# A minibinder against an archease's acidic helix

The target is an archease domain-containing protein from *Saccharopolyspora rectivirgula*, and the sequence used here may be just one domain of it.

Target sequence: MSEGFRLLPHTADVRFEAWGPTREACLAQAVRAFTATFAEVSGAHPDQRRSVVLDAEQDEQLLLAALDELVFLLDTEDAVPVDVSAERTDGGALLQLWTTSVRVLRSTGAAPKAVSLHGLQFSRENDEWRCSVTLDV

Starting binder, 65 residues: PQWLVQFLPYLERLAIQFELTEEERERYIEEFLEEVREDPEHPFEVRRSFLKRLNEQLKERAAAQ

Predicted complex (target, then binder):
């Protein structure tokens, strides 16, 4: 009776780079970049602060852990960071995240579904820390 | 599928936080999969909605105890 086809959903990507004078400064900039890919942060007021302990033996794993935590918060609470601080710990890093509801921010892009491992980099080069991140949106 | 690969670790995090039994974890997996079957075109949106509702439910249950 019938023949047909259907196009299936597929992943789109958004990329960013971040940098800083220390590993923790660069990590904090990556957190800021995450929200900035899909929402306007300027002038946002946080409604909650939370601490996140990140344990990782390698720097790229630390970056992945940080960004995956942000996807988890978005999934479970509709919460996104609008401010952050990071400090080194023996096991990796401690993040302080100042969050607000994504619903109160002006949308500027698609919210990320996942952090891609493809092209994920986090390293020190010439006295500067840099990272590259791809988000699946 | 990537939406399922992401769902399982997130459910495990909630299971540890709220001390879910293995039976409860298996039930929530089945419920999630059923919701995806009802809206197969938008599995990532289903995942996000499901985890948000589950987190709210578990917080309320914990507060009531």
């Amino acid at each position: 009776m019938s023949e047909g086809f259907r196009l299936l959903p597929h992943t789109a990507d958004v990329r960013f780079e971040a940098w800083g004078p220390t590993r923790e400064a660069c990590l904090a900039q990556a957190v800021r970049a995450f929200t900035a890919t899909f929402a306007e942060v300027s002038g946002a007021h946080p409604d909650q602060r939370r601490s996140v302990v990140l344990d990782a033996e390698q720097d790229e794993q630390l970056l992945l852990a940080a960004l995956d935590e942000l996807v988890f918060l978005l999934d479970t609470e509709d919460a996104v960071p609008v401010d952050v601080s990071a400090e080194r710990t023996d096991g990796g890093a401690l993040l302080q995240l100042w969050t607000t509801s994504v619903r109160v921010l002006r949308s500027t892009g698609a919210a990320p579904k996942a952090v891609s491992l493809h092209g994920l980099q986090f390293s020190r080069e010439n006295d500067e820390w840099r990272c590259s991140v791809t988000l699946d949106v | 599928p990537q939406w399922l690969v992401q769902f399982l670790p997130y459910l495990e995090r909630l299971a540890i936080q709220f001390e879910l039994t293995e039976e409860e974890r298996e039930r929530y997996i089945e419920e999630f999969l059923e919701e995806v079957r009802e809206d197969p075109e938008h599995p990532f949106e289903v995942r996000r909605s499901f985890l948000k509702r589950l987190n709210e439910q578990l917080k309320e249950r914990a507060a009531a105890q």

The site centers on a target helix where acidic Asp68, Glu69, Asp75 and Glu77 surround hydrophobic Val71, Phe72 and Leu74. Nearby lie Pro112 in a loop and Lys113, Ala114 and Asp136 in strands. The binder meets this surface mainly with its first and third helices.

The structures are all predictions, and every statement about binding comes from computed assessments of their interfaces, with nothing measured. Each mutant is made from the best design so far, called the reference, and compared with it.

## Around the target's Glu69 and Lys113

The first swap, R13K, is expected to help. On the binder's first helix, Arg13 forms a salt bridge with the target's Glu69 and rests against Phe72, and lysine does both as well. Its slimmer tip may fit more comfortably, but the contacts don't explain the gain, and the binder's Lys52 even loses a backbone hydrogen bond to the target's Asp75. This mutant becomes the reference.

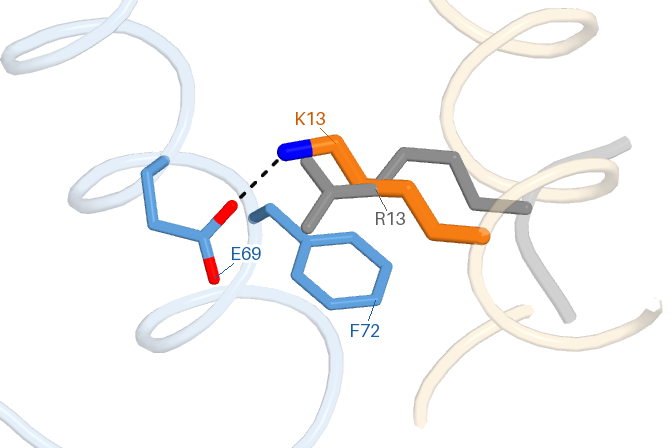
R13K beside the target's Glu69 and Phe72, with the old side chain in gray, the new one in orange and target residues in blue. The close-ups each come from a single predicted structure, whose polar contacts are dashed; the text counts only contacts that most of the models share.

E45D, on the third helix, is expected to make little difference. Glu45 pairs with the target's Lys113, whereas the shorter aspartate finds no steady partner. That salt bridge seems dispensable, as exposed ones often are. The reference keeps its glutamate.

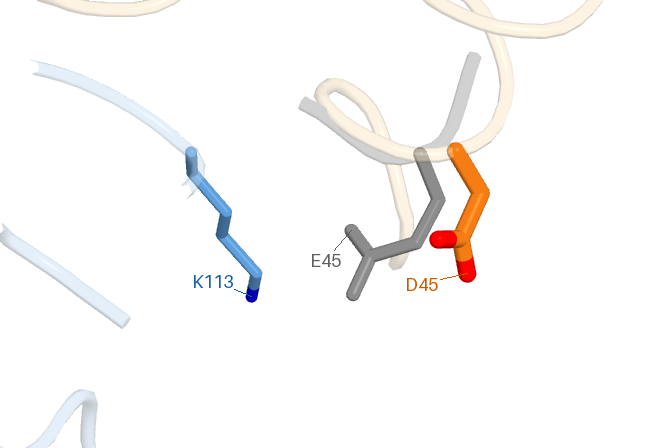
E45D near the target's Lys113.

The pair Q6K/K13R is expected to hurt. Gln6 only grazes the target, while Lys6 settles against its Ala114, and the binder's Gln2 gains a hydrogen bond to Asp136. Arg13 makes the same contacts as Lys13. Undoing the earlier swap plausibly accounts for some of the loss, leaving the effect of Lys6 uncertain. Neither swap is kept.

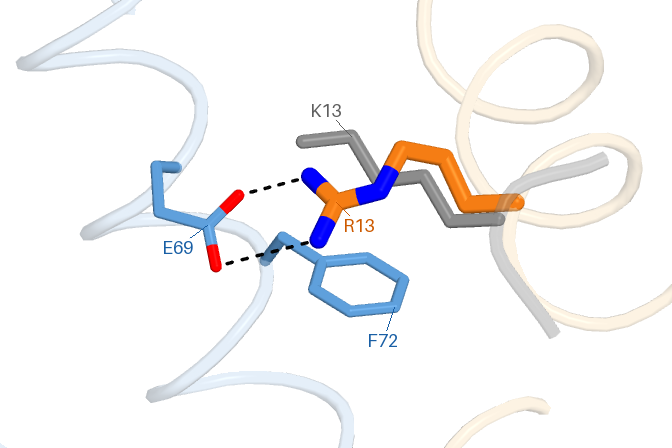
K13R with the target's Glu69 and Phe72.

K13Q is expected to hurt badly. The mutant has no reliable predicted placement on the target, so there are no new contacts to inspect. Glutamine is fairly long and polar, but being neutral it cannot replace the salt bridge to Glu69. Since both lysine and arginine support the interface here, positive charge is probably what the binder needs.

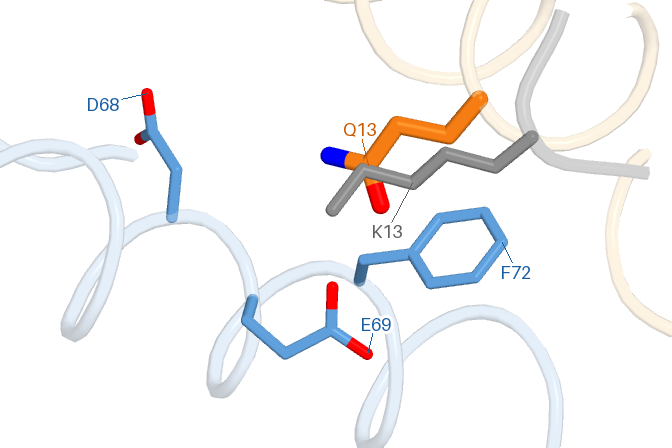
K13Q alongside the target's Asp68, Glu69 and Phe72.

## The target's Val71, Asp75 and their neighbors

Combining swaps on two helices, Y10W/E45D is expected to hurt. The binder's Tyr10 lies against the target's Val71 and Phe72 and hydrogen-bonds to the backbone of Asp68. Tryptophan packs against these residues but lacks the hydrogen bond, while Asp45 this time holds on to Lys113.

The binder's Gln2, Gln6 and Phe44 pick up contacts, and its Lys52 stops packing against the target's Asp78. Because E45D alone changes little, suspicion falls on tryptophan, whose bulk may shift the binder. The reference stands.

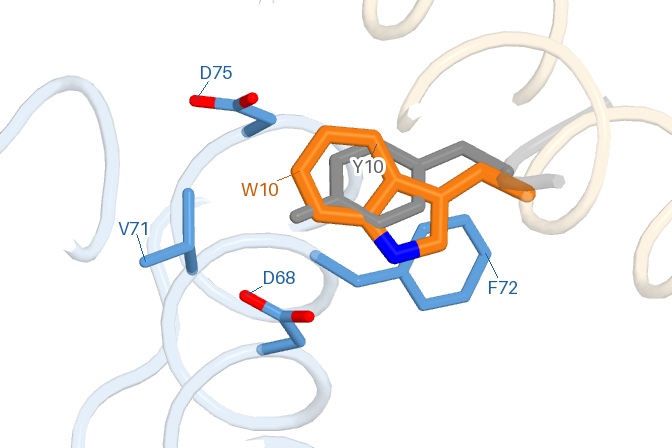
Y10W among the target's Asp68, Val71, Phe72 and Asp75.

Q6R/R47E is expected to hurt a great deal, and the prediction settles on no convincing complex. Gln6 has little contact to lose. Arg47, on the third helix, forms a salt bridge with the target's Asp75 and a hydrogen bond to the backbone of Lys113. Glutamate can do neither and would put negative charge near Asp75. That makes it the likelier cause, although the swaps are not tested separately.

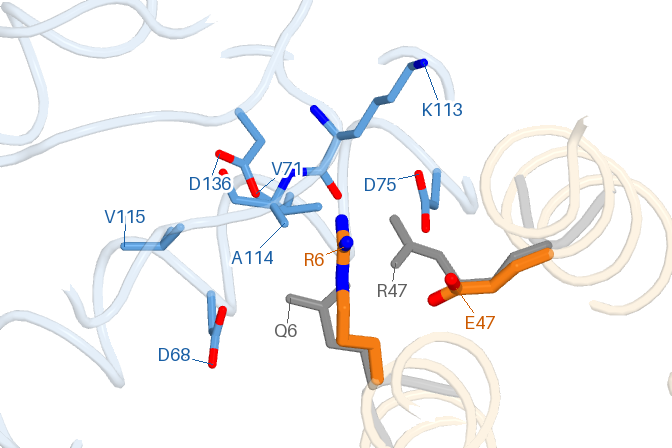
Q6R/R47E laid onto the earlier design's pose, near target residues including Asp68, Asp75, Lys113 and Ala114.

A single swap next door, R48D, is also expected to hurt severely. The binder's Arg48 lies against the target's Asp75, and with aspartate in its place no dependable binding position emerges. A short acid gives up arginine's reach and probably repels Asp75 too.

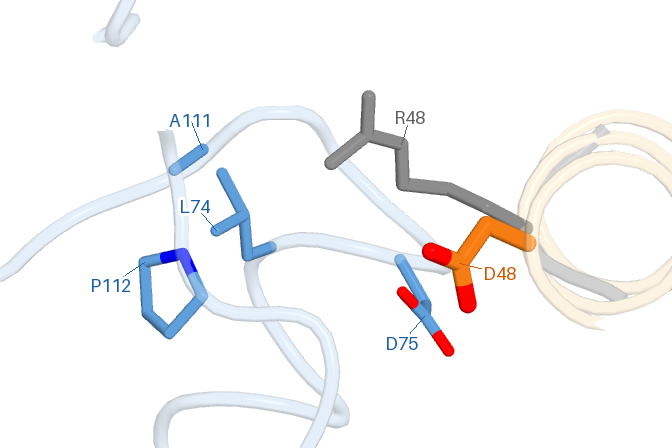
R48D superimposed on the earlier design's pose, with the target's Leu74, Asp75, Ala111 and Pro112.

## The end of the target helix

V5E/K52Y is expected to help. Position 5, on the first helix, has no steady target contact as either valine or glutamate. On the third helix, Lys52 forms a salt bridge with the target's Asp78 but also sits near its positively charged Arg103.

Tyrosine gives up both the attraction and the repulsion, and packs against Glu77 and Asp78. The backbone hydrogen bond to Asp75 returns, and the binder's Leu14 now touches the target's Thr76. A broad, neutral ring may suit this patch of mixed charge, though a contribution from Glu5 cannot be excluded. Both swaps enter the reference.

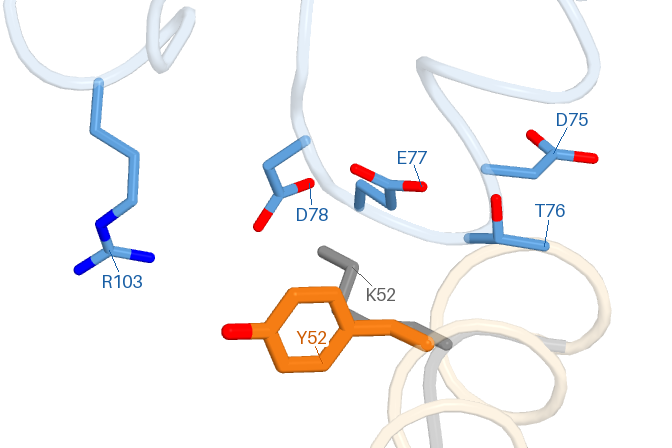
K52Y with the target's Asp75, Thr76, Glu77, Asp78 and Arg103.

With K13T/N55I, the change is expected to hurt substantially. The binder adopts a different pose, in which Thr13 touches the target's Thr76 instead of Glu69 and Phe72. On the third helix, Asn55 had packed against Thr76 and hydrogen-bonded to its backbone, whereas Ile55 lies against Asp75. Each swap removes a polar link that may hold the helices in register. The glutamine mutant suggests that losing the charge at 13 could be enough, so the cost of isoleucine is unknown.

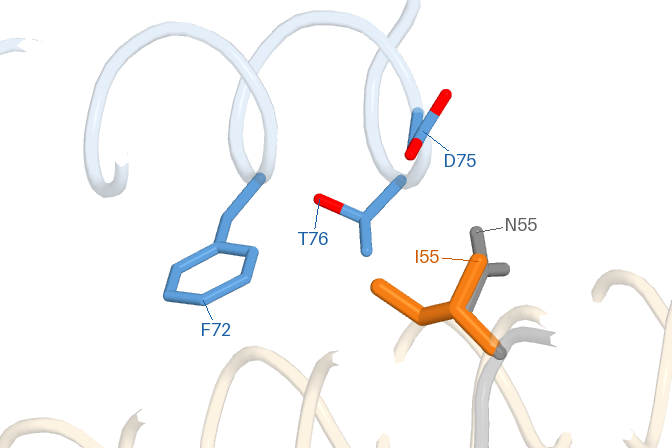
N55I near the target's Phe72, Asp75 and Thr76, with the old binder laid onto the new pose.

## Across the middle of the site

R48W is expected to hurt heavily. In the current reference, Arg48 packs against the target's Leu74 and Asp75, forms a salt bridge with Asp75 and donates a hydrogen bond to the backbone of Pro112. The tryptophan mutant cannot be placed with confidence. With a large neutral ring faring poorly just as a small acid does, the position appears to need arginine's combination of length, charge and hydrogen bonding.

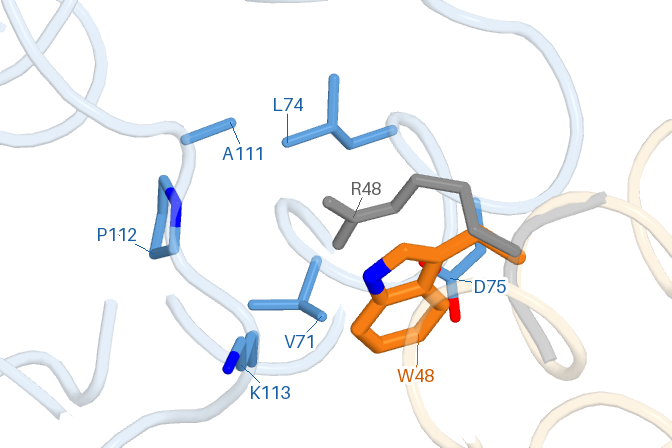
R48W overlaid on the earlier design's pose, among target residues including Leu74, Asp75, Pro112 and Lys113.

Y10F is expected to leave binding about where it is. Removing the tyrosine hydroxyl costs the hydrogen bond and packing with the target's Asp68, but the ring still lies against Val71, Phe72 and Asp75. Ring packing therefore seems to supply most of tyrosine's value. Tyr10 stays in the reference.

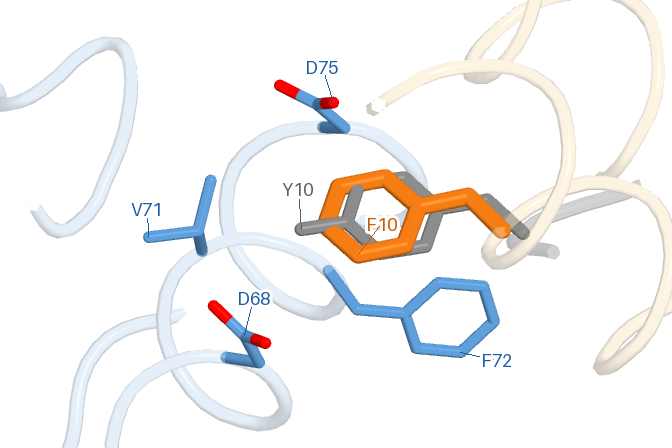
Y10F against the target's Asp68, Val71, Phe72 and Asp75.

On the third helix, L51N/Y52L is expected to hurt sharply, leaving no trustworthy model of the complex. The binder's Leu51 normally packs against the target's Asp75, with Tyr52 covering Glu77 and Asp78. Asparagine is more polar than leucine and less suited to a helix, while leucine offers less surface than tyrosine. Either change could loosen this region, and the pair doesn't reveal which matters more.

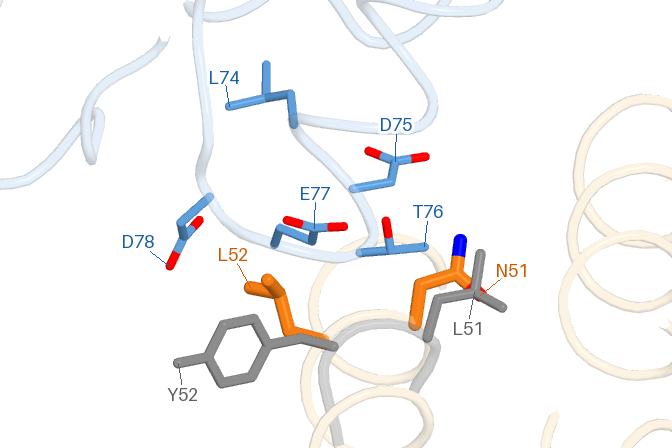
L51N/Y52L beside the target's stretch from Leu74 to Asp78.

## Along the binder's first helix

Little net change is expected from Q2E/R25I. Gln2 only brushes the target's Ala114 and Asp136, and glutamate brings a like charge close to Asp136. Position 25, on the second helix, makes no steady contact before or after. Repulsion may be cheap at this fringe of the interface, unless the swaps offset one another. Neither is carried forward.

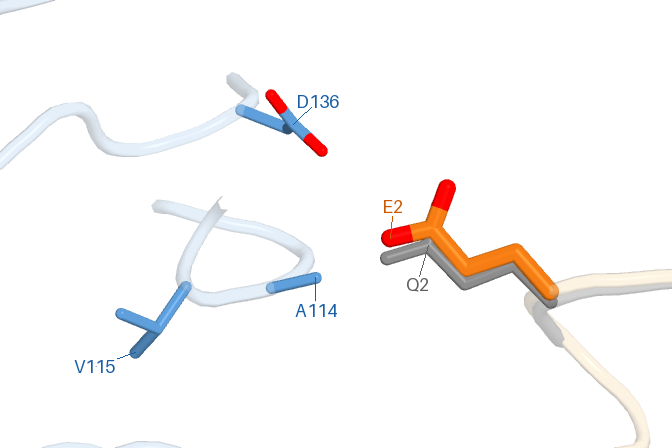
Q2E near the target's Ala114, Val115 and Asp136.

The double swap W3Y/Y10H is expected to help. Neither ring at position 3 makes steady contact with the target. At position 10, histidine keeps the packing on Val71 and Phe72 and hydrogen-bonds to both Asp68 and Asp75, where tyrosine bonds only to Asp68. The binder's Lys13 also gains a salt bridge to Asp68.

A compact ring with polar nitrogens seems well matched to a hydrophobic patch flanked by acids. Histidine is the natural explanation, but it is never tested without Tyr3. Together they form the new reference.

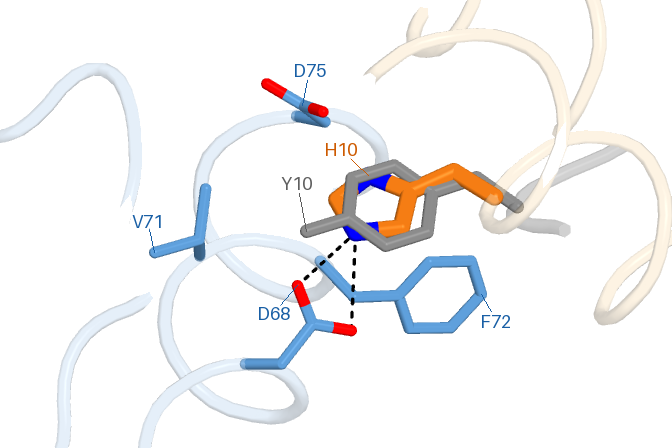
Y10H among the target's Asp68, Val71, Phe72 and Asp75.

P9R is expected to hurt. Pro9 has no steady target contact, while arginine packs against the target's Asp68 and forms a salt bridge with it. These added contacts don't explain the loss. Proline may shape the first helix usefully, or arginine may compete for an acid that the binder's His10 and Lys13 already use. The reference retains proline.

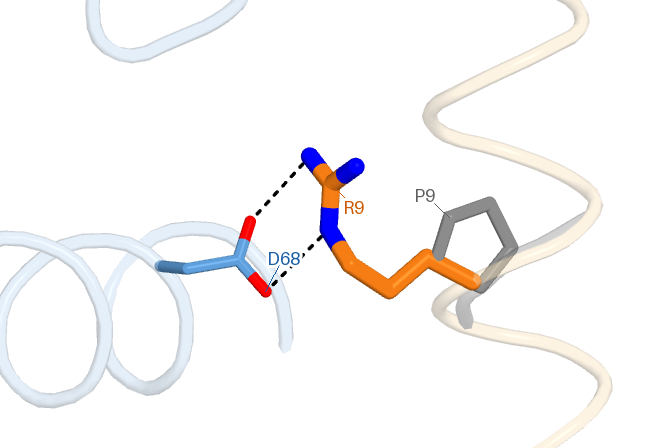
P9R next to the target's Asp68.

P9R/F50Y is expected to hurt by a wide margin. Arg9 again pairs with Asp68, and position 50, on the third helix, has no steady target contact with either ring. The binder's Glu45 gains a salt bridge to the target's Lys113, but His10 and the backbone of Tyr52 lose their hydrogen bonds to Asp75, and Leu14 leaves Thr76. The drop exceeds that of P9R alone, suggesting that the added hydroxyl disturbs how the binder's own helices pack. This mutant is set aside.

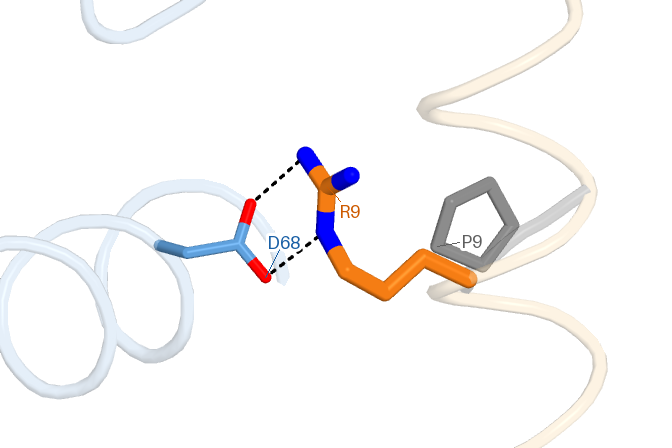
P9R, as part of P9R/F50Y, with the target's Asp68.

## The whole interface

The best design overall is W3Y/V5E/Y10H/R13K/K52Y. It is predicted to bind far better than the starting design, and its interface is modelled with confidence.

Final binder: PQYLEQFLPHLEKLAIQFELTEEERERYIEEFLEEVREDPEHPFEVRRSFLYRLNEQLKERAAAQ

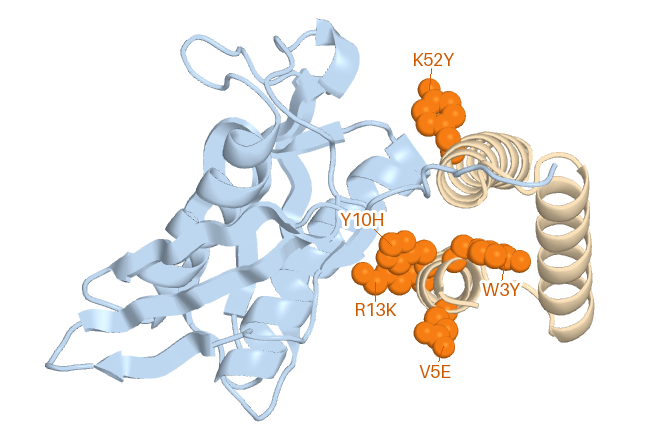
The final complex, with the target in pale blue, the binder in pale orange and side chains that differ from the start as orange spheres.

On the binder's first helix, the predictions favor a positive residue at 13, preferably lysine, facing the target's Asp68, Glu69 and Phe72. Position 10 suits a modest ring over Val71 and Phe72. Tyrosine and phenylalanine both serve, and the best design uses histidine to reach the flanking acids. Leu14 adds packing against Phe72 and Thr76.

On the third helix, they favor keeping Arg47 and Arg48, which engage the target's Asp75 and nearby backbone, with the binder's Leu51 packed alongside. Tyr52 covers the target's Glu77 and Asp78, and Asn55 bonds to the backbone of Thr76. Support is firmest for Arg48, since the others change only in pairs.

The predictions argue against acids facing Asp75, a neutral residue at 13, tryptophan at 48 and probably at 10, and arginine in place of Pro9. Phe50 also looks worth leaving alone. Extra salt bridges at the margins are no sure gain, and the favored designs preserve ring packing and polar links along the target's acidic helix.